The binder covers a mostly helical surface of a conserved domain protein from Prevotellaceae, where hydrophobic side chains lie among polar ones and loops line the edges. It is an 86-residue minibinder that meets this surface with its second and fourth helices and the loop following helix 2.

Target sequence: MTYDQQILSILTSVGDKGISVMQVSKHVYNMNLSFFYTPDLNEIRAYVQQYLLKNSKSPQSLIESTGRRGYYRLNTQNNPDARQLMLEFGSSL

Starting binder sequence: HLTYREQLRRLGERREEEAAPLLSPEERAFWRRIVEAFVETPLPGAAAAGLSAEEAAENATPEETRTSLALLDLEFQSFMERVRAQ

Folding the sequences together gives this model.
């Protein structure tokens, strides 16, 4: 999985409650940790923050702020792709 | 009945057992470390609720527990992808 896919999978798993940039970053870090390589958490946090900001710029964006500083969730109310991701997650369980 | 942390550890053990034919002893030990690091990670939203990691774990709802189990499974999926790529 790419970082983008990992971020989206994390957002899908947490649902409407959302998750902070720091928490997403810790999960992405753990998902890329291997025996021979330790990723840089600060670089991951910067990537995650940029991704979330870039993909939450409008009311129709894939991702939205929950209203709490630094917390994001999938924009299922206004984005059809976000709704489709949630439907696929529910059916795969 | 199992506590929040016991449920996470049990899932980690179950996935390790299921994947055991595909994993070296070193990879199994590394997965166990991933599970323990995950168990010590605060629940999503714990800081927003003003709870410590221990308080959030003790008061985890069934929904919060299911969410964390799904996230641990996601970490297992990523772990197995890296194992197969090596």

All structures and effects on binding described here are computed, not measured. Each step mutates the template, meaning the best binder so far, and its mutations carry forward only if they improve on it.

## Step 1: L74E/S78Q

What does L74E/S78Q do in helix 4, where L74 rests on target S9, I10 and M31, and S78 hydrogen-bonds to that methionine's backbone?

The pair is predicted to be strongly deleterious, and no reliable bound arrangement emerges. Placing a charge against hydrophobic side chains is a likely cost, though the longer glutamine may contribute.

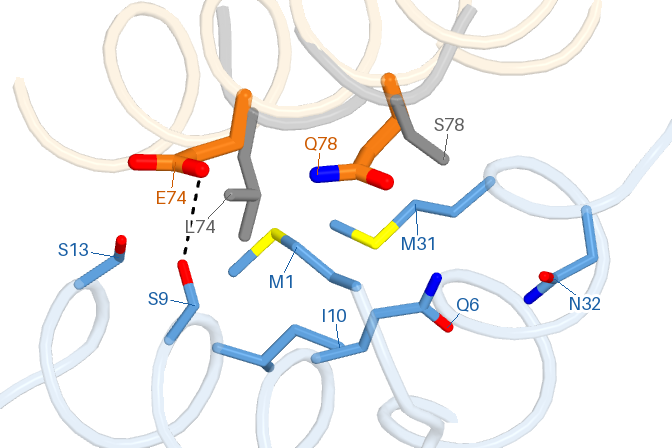
L74E/S78Q near target S9, I10 and M31, with old side chains gray, new ones orange and target residues blue. Here and below, any dashes link polar atoms that lie close in one sampled model; the description keeps to bonds found in a majority of the models.

## Step 2: F38S

In helix 2, F38 lies against target H27. What happens when F38S removes its ring?

The mutation is predicted to be neutral, and the template is unchanged. Serine only grazes target N30, so the ring's contact with the histidine appears to be worth little.

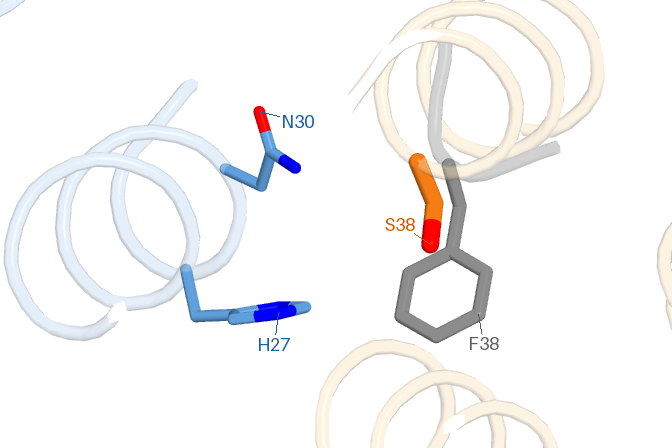
F38S beside target H27 and N30.

## Step 3: A37N

A37, also in helix 2, has no consistent partner on the target. How does A37N fare?

The calculation favors it, and it joins the template. Asparagine hydrogen-bonds to target N30, while the backbones of binder I34 and L43 gain bonds to target N30 and Q23, respectively. The amide reaches a polar partner that alanine cannot, which may also settle the neighboring chain.

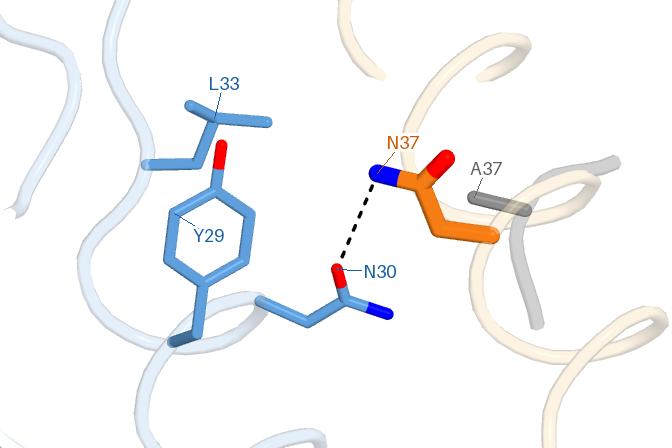
A37N with target Y29, N30 and L33.

## Step 4: L71M

How does the complex respond to L71M, given that this helix 4 leucine sits on target I10 and S13?

The mutation is predicted to destabilize it. Methionine touches target S13, V14 and H27, and both it and binder L74 lose contact with target I10. Branched leucine probably fits this patch better than a long, flexible chain does.

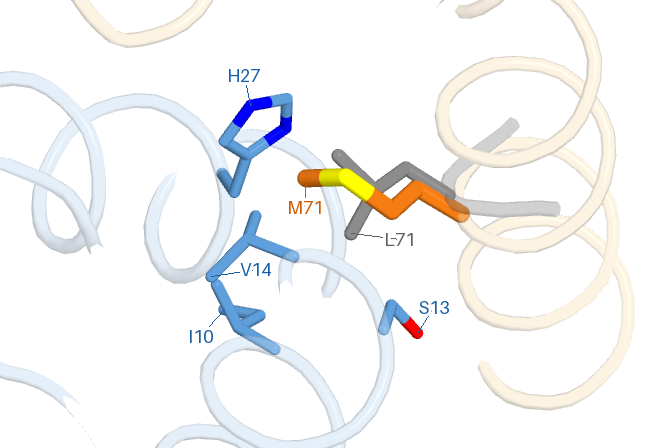
L71M among target I10, S13, V14 and H27.

## Step 5: E75L/S78R

Along helix 4, E75 hydrogen-bonds to target H27 and N30, and S78 to the backbone of target M31. What follows from E75L/S78R?

The calculation strongly disfavors the pair and cannot place the binder with confidence. Leucine cannot make glutamate's hydrogen bonds, and arginine may be too large for serine's space, but their separate effects are unknown.

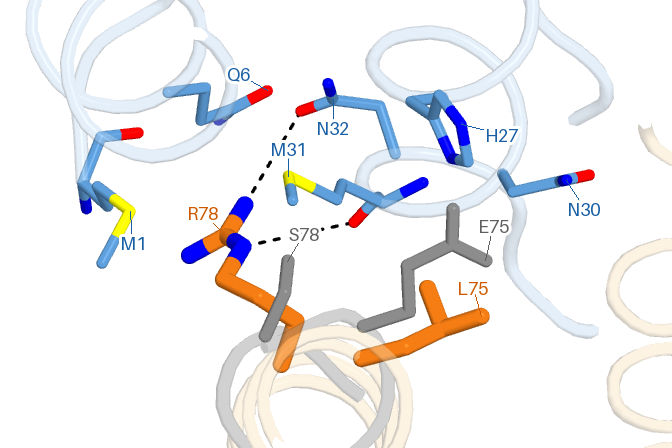
E75L/S78R near target H27, N30, M31 and N32.

## Step 6: F38L/L74F

What if F38L/L74F exchanges two hydrophobic residues, F38 against target H27 and L74 against target M1, S9, I10 and M31?

A large destabilization is predicted, with no dependable binding geometry. Since position 38 tolerates serine, suspicion falls on L74F, whose rigid ring may crowd helix 4 away from the target.

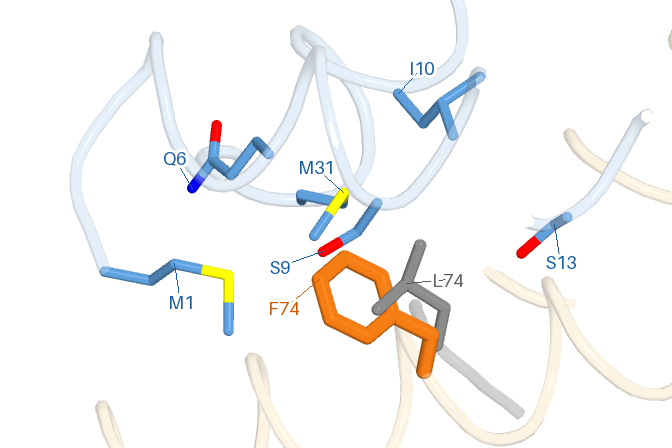
L74F with target M1, S9, I10 and M31.

## Step 7: E75G

Besides bonding to target H27 and N30, E75 leans on target N30 and M31. What is the effect of E75G alone?

It is predicted to be strongly deleterious. Glycine hardly reaches target M31. Binder I34 loses its bond to target N30 and binder L74 leaves target I10, although binder L71 picks up target H27. Losing glutamate's bonds and packing probably explains the result, and glycine may also loosen the helix.

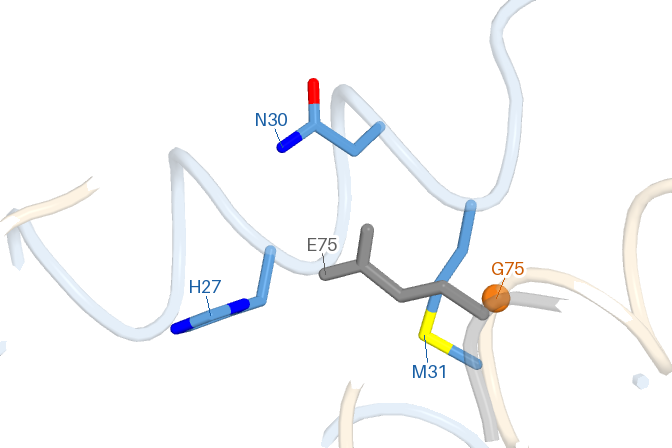
E75G beside target H27, N30 and M31.

## Step 8: E81I/R82H

Near the end of helix 4, E81 bonds to the target backbone at M1, and R82 to it at M31 and L33. What does E81I/R82H change?

This variant is disfavored by the calculation. Isoleucine merely brushes target M1, histidine keeps only the bond to target M31, and binder I34 and N37 lose their bonds to target N30. Long polar side chains seem better suited to reaching this exposed backbone.

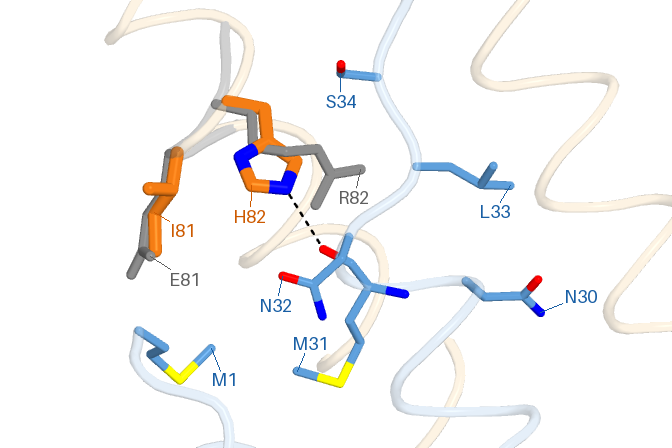
E81I/R82H near target M1, M31, N32 and L33.

## Step 9: T41Y

T41, in the loop after helix 2, touches target K26. What comes of T41Y?

It is predicted to stabilize the complex and enters the template alongside A37N. Tyrosine lies across target K26, H27 and N30 and hydrogen-bonds to the lysine's backbone, while binder L71 gains contact with target H27. The ring probably helps by covering helical surface beyond threonine's reach.

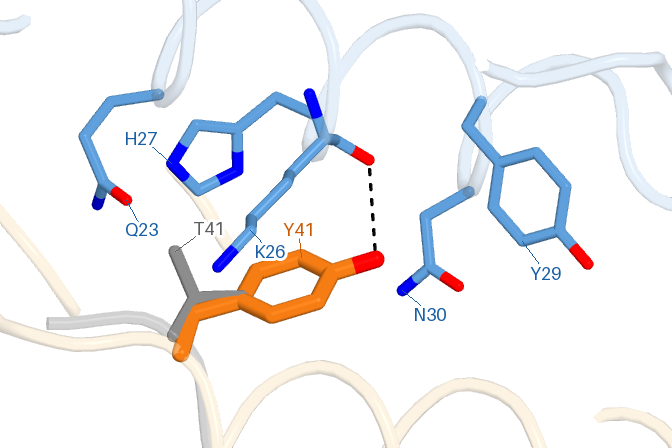
T41Y with target K26, H27 and N30.

## Step 10: A70G

Does A70G matter, given that this helix 4 alanine touches target F89?

The calculation registers essentially no change, so the template keeps alanine. Glycine has only a faint contact with target S13, suggesting that the methyl group's contact with the phenylalanine contributes little.

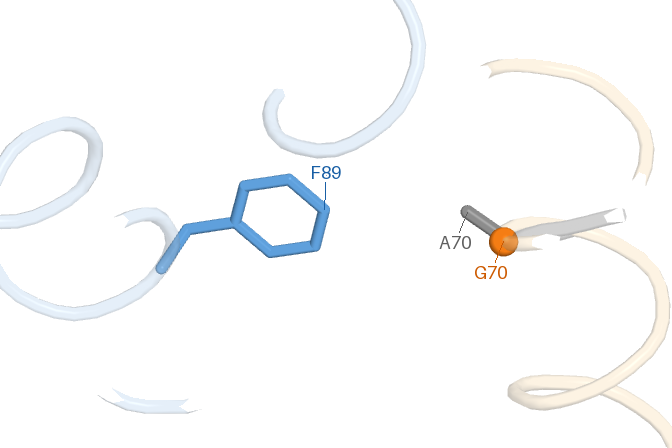
A70G beside target F89.

## Step 11: L74Q/E75K

L74 nestles against target M1, S9, I10 and M31, and E75 bonds to target H27 and N30. How does L74Q/E75K compare?

It is predicted to destabilize the complex greatly, and the binder's placement becomes uncertain. Glutamine puts a polar group on a largely hydrophobic patch, and lysine reverses a charge and cannot accept hydrogen bonds as glutamate does. Either could be responsible.

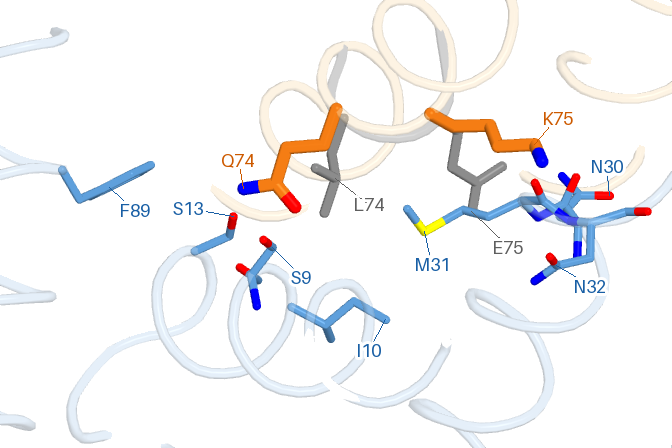
L74Q/E75K laid onto the template's pose, near target S9, I10, N30 and M31.

## Step 12: N37T/R82F

What happens with N37T/R82F, when N37 bonds to target N30 and R82 to the backbone of target M31 and L33?

The pair is strongly disfavored by the calculation, which yields no trustworthy complex. Phenylalanine cannot replace arginine's hydrogen bonds, and threonine is shorter than asparagine and awkward in a helix, so two polar attachments may be lost together.

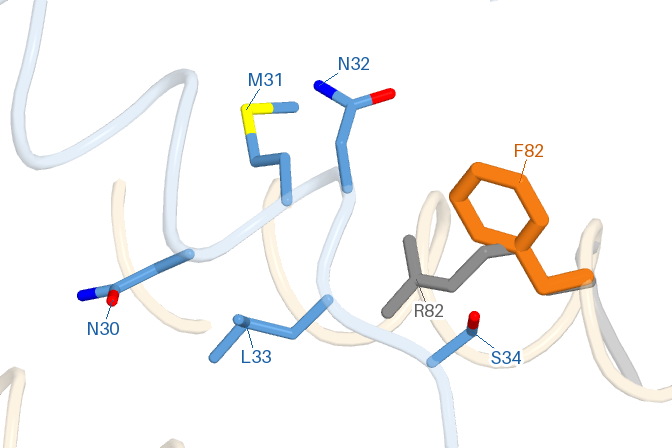
R82F near target M31, N32, L33 and S34.

## Step 13: F30V/A47E

Binder F30 in helix 2 covers target L33, S34 and F35, while loop residue A47 scarcely meets target Y71. What does F30V/A47E bring?

It is predicted to be strongly beneficial, and both mutations pass into the template. Valine retains target S34 and F35, and glutamate hydrogen-bonds to target Y71. Binder I34 now rests on target N30 and L33, though binder L71 leaves target H27. The smaller valine may let helix 2 settle closer while glutamate secures the loop, but neither can be credited alone.

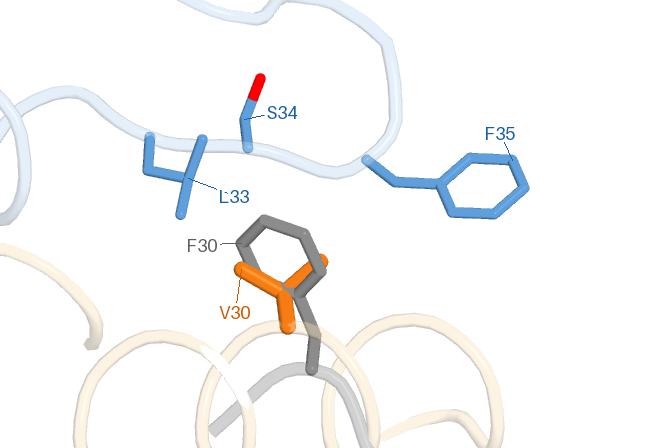
F30V with target L33, S34 and F35.

## Step 14: V30E/T67I

With V30 on target S34 and F35, and helix 4 residue T67 on target V14, how does V30E/T67I fare?

The combination is predicted to be deleterious. Both positions keep their partners, and binder L71 regains target H27, but binder E26 parts from target F35 and binder I34 from target L33. A charge may sit poorly beside this hydrophobic target loop, although the contacts do not settle which mutation matters.

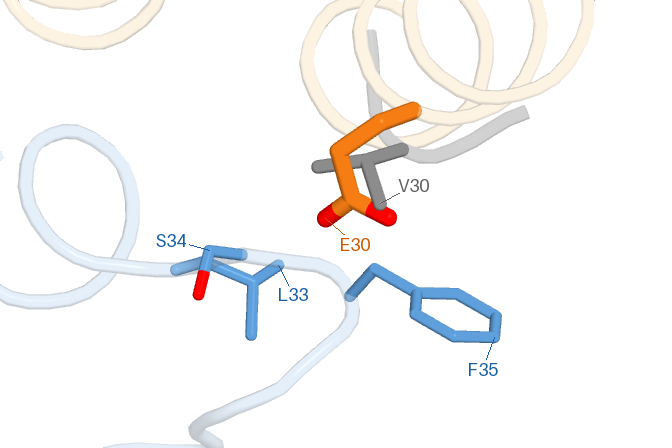
V30E beside target L33, S34 and F35.

## Step 15: P44Y/L74G

Loop residue P44 contacts target V14, and L74 contacts target S9, I10 and M31. What results from P44Y/L74G?

The calculation disfavors it. Tyrosine keeps target V14 and adds K17, but glycine only skims target M1 and M31. Binder P42 stops packing against target Q23, and binder E47 loses its bond to target Y71. The gap left by leucine and a disturbed loop are both plausible costs.

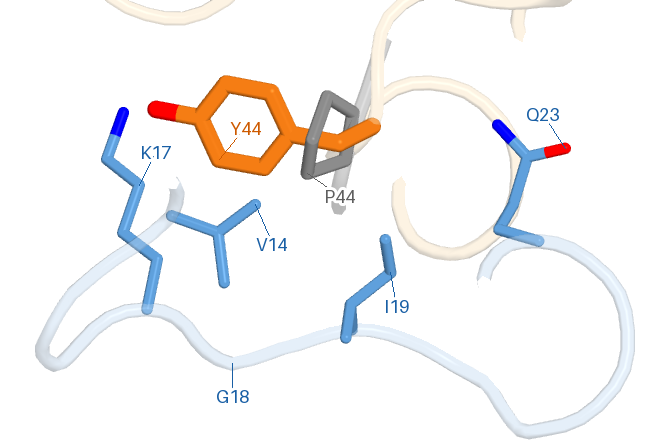
P44Y near target V14, K17 and Q23.

## Step 16: F38I/E75L

F38 touches target H27, and E75 bonds to that histidine and to target N30. What if F38I/E75L makes both aliphatic?

The pair is predicted to destabilize the complex. Isoleucine makes little contact, while leucine still meets target N30 and M31 without hydrogen bonds. Binder I34 and Y41 also lose bonds, to target N30 and K26 respectively. Given the tolerance for F38S, the missing carboxylate is the likelier cause.

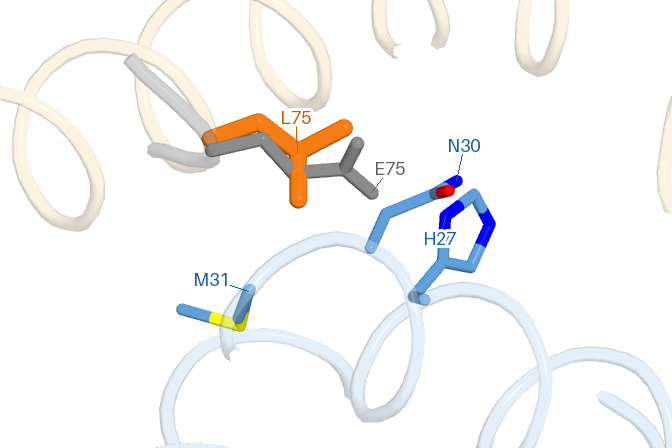
E75L with target H27, N30 and M31.

## Step 17: Y41W

Y41 spans target K26, H27 and N30, hydrogen-bonding to the lysine's backbone and to the asparagine. What difference does Y41W make?

The predicted effect is neutral, and tyrosine stays in the template. Tryptophan covers the same residues without those bonds. Elsewhere, binder V30 and E75 gain packing, while binder P42 loses some and binder E81 loses its bond to target M1. Aromatic coverage thus seems more important here than the hydroxyl.

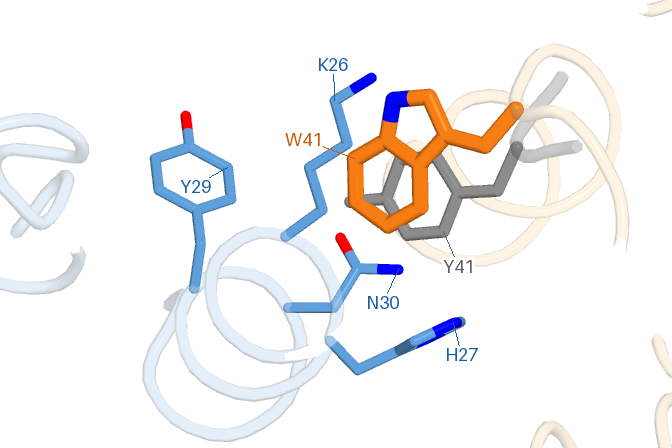
Y41W beside target K26, H27 and N30.

## Step 18: N37E/E47F

N37 hydrogen-bonds to target N30, and E47 to target Y71. Where does N37E/E47F lead?

It is predicted to be deleterious. Both bonds disappear, leaving the new side chains with only glancing contacts, and binder Y41 and A48 lose packing against target N30 and R68, respectively. Binder R33 gains a bond to target Y29 and binder E63 a salt bridge to target K17, but these apparently do not compensate.

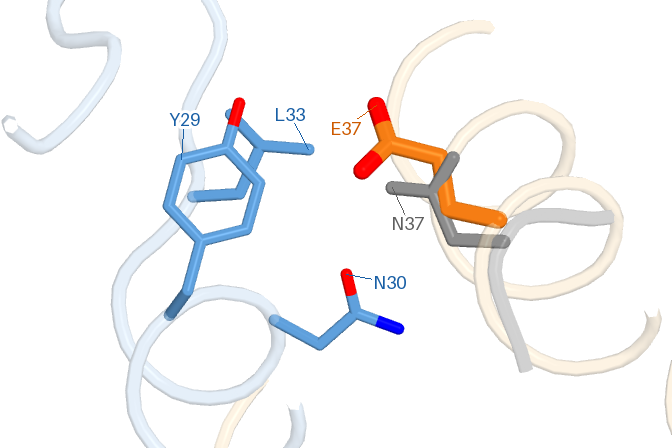
N37E near target Y29, N30 and L33.

## The resulting design

The best design in the series comes from step 13. It carries F30V/A37N/T41Y/A47E and is strongly favored over the start by the calculation.

Final binder sequence: HLTYREQLRRLGERREEEAAPLLSPEERAVWRRIVENFVEYPLPGAEAAGLSAEEAAENATPEETRTSLALLDLEFQSFMERVRAQ

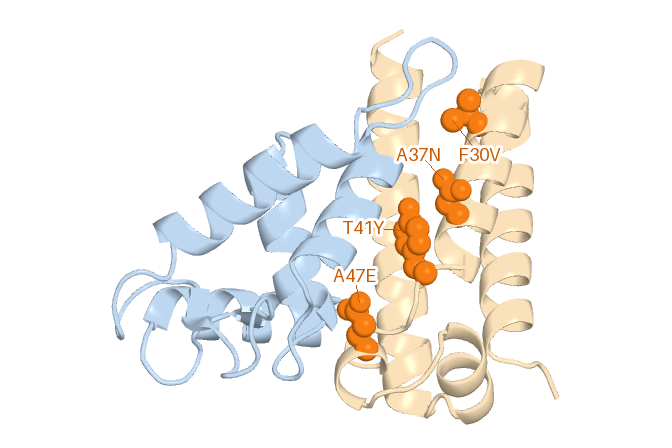
The whole final complex, with the target pale blue, the binder pale orange and side chains that differ from the start as orange spheres.

## What does this target want from a binder?

Along helix 4, the predictions favor leucines at 71 and 74 over the patch around target I10, and glutamate at 75 to bond with target H27 and N30. They also favor a small polar residue at 78 and long polar ones at 81 and 82 to reach the target backbone, though that evidence comes from paired mutations.

On helix 2 and its loop, they favor asparagine at 37 facing target N30 and a large aromatic ring at 41 across the target helix. Valine at 30, beside target F35, and glutamate at 47, bonded to target Y71, are favored as a pair. Binder positions 38 and 70 appear to tolerate smaller side chains.

The predictions argue against methionine at 71 and glycine at 75. Paired mutations add warnings against making 74 polar, aromatic or tiny, placing a charge at 30, enlarging 78, and trading hydrogen-bonding side chains for hydrophobic ones.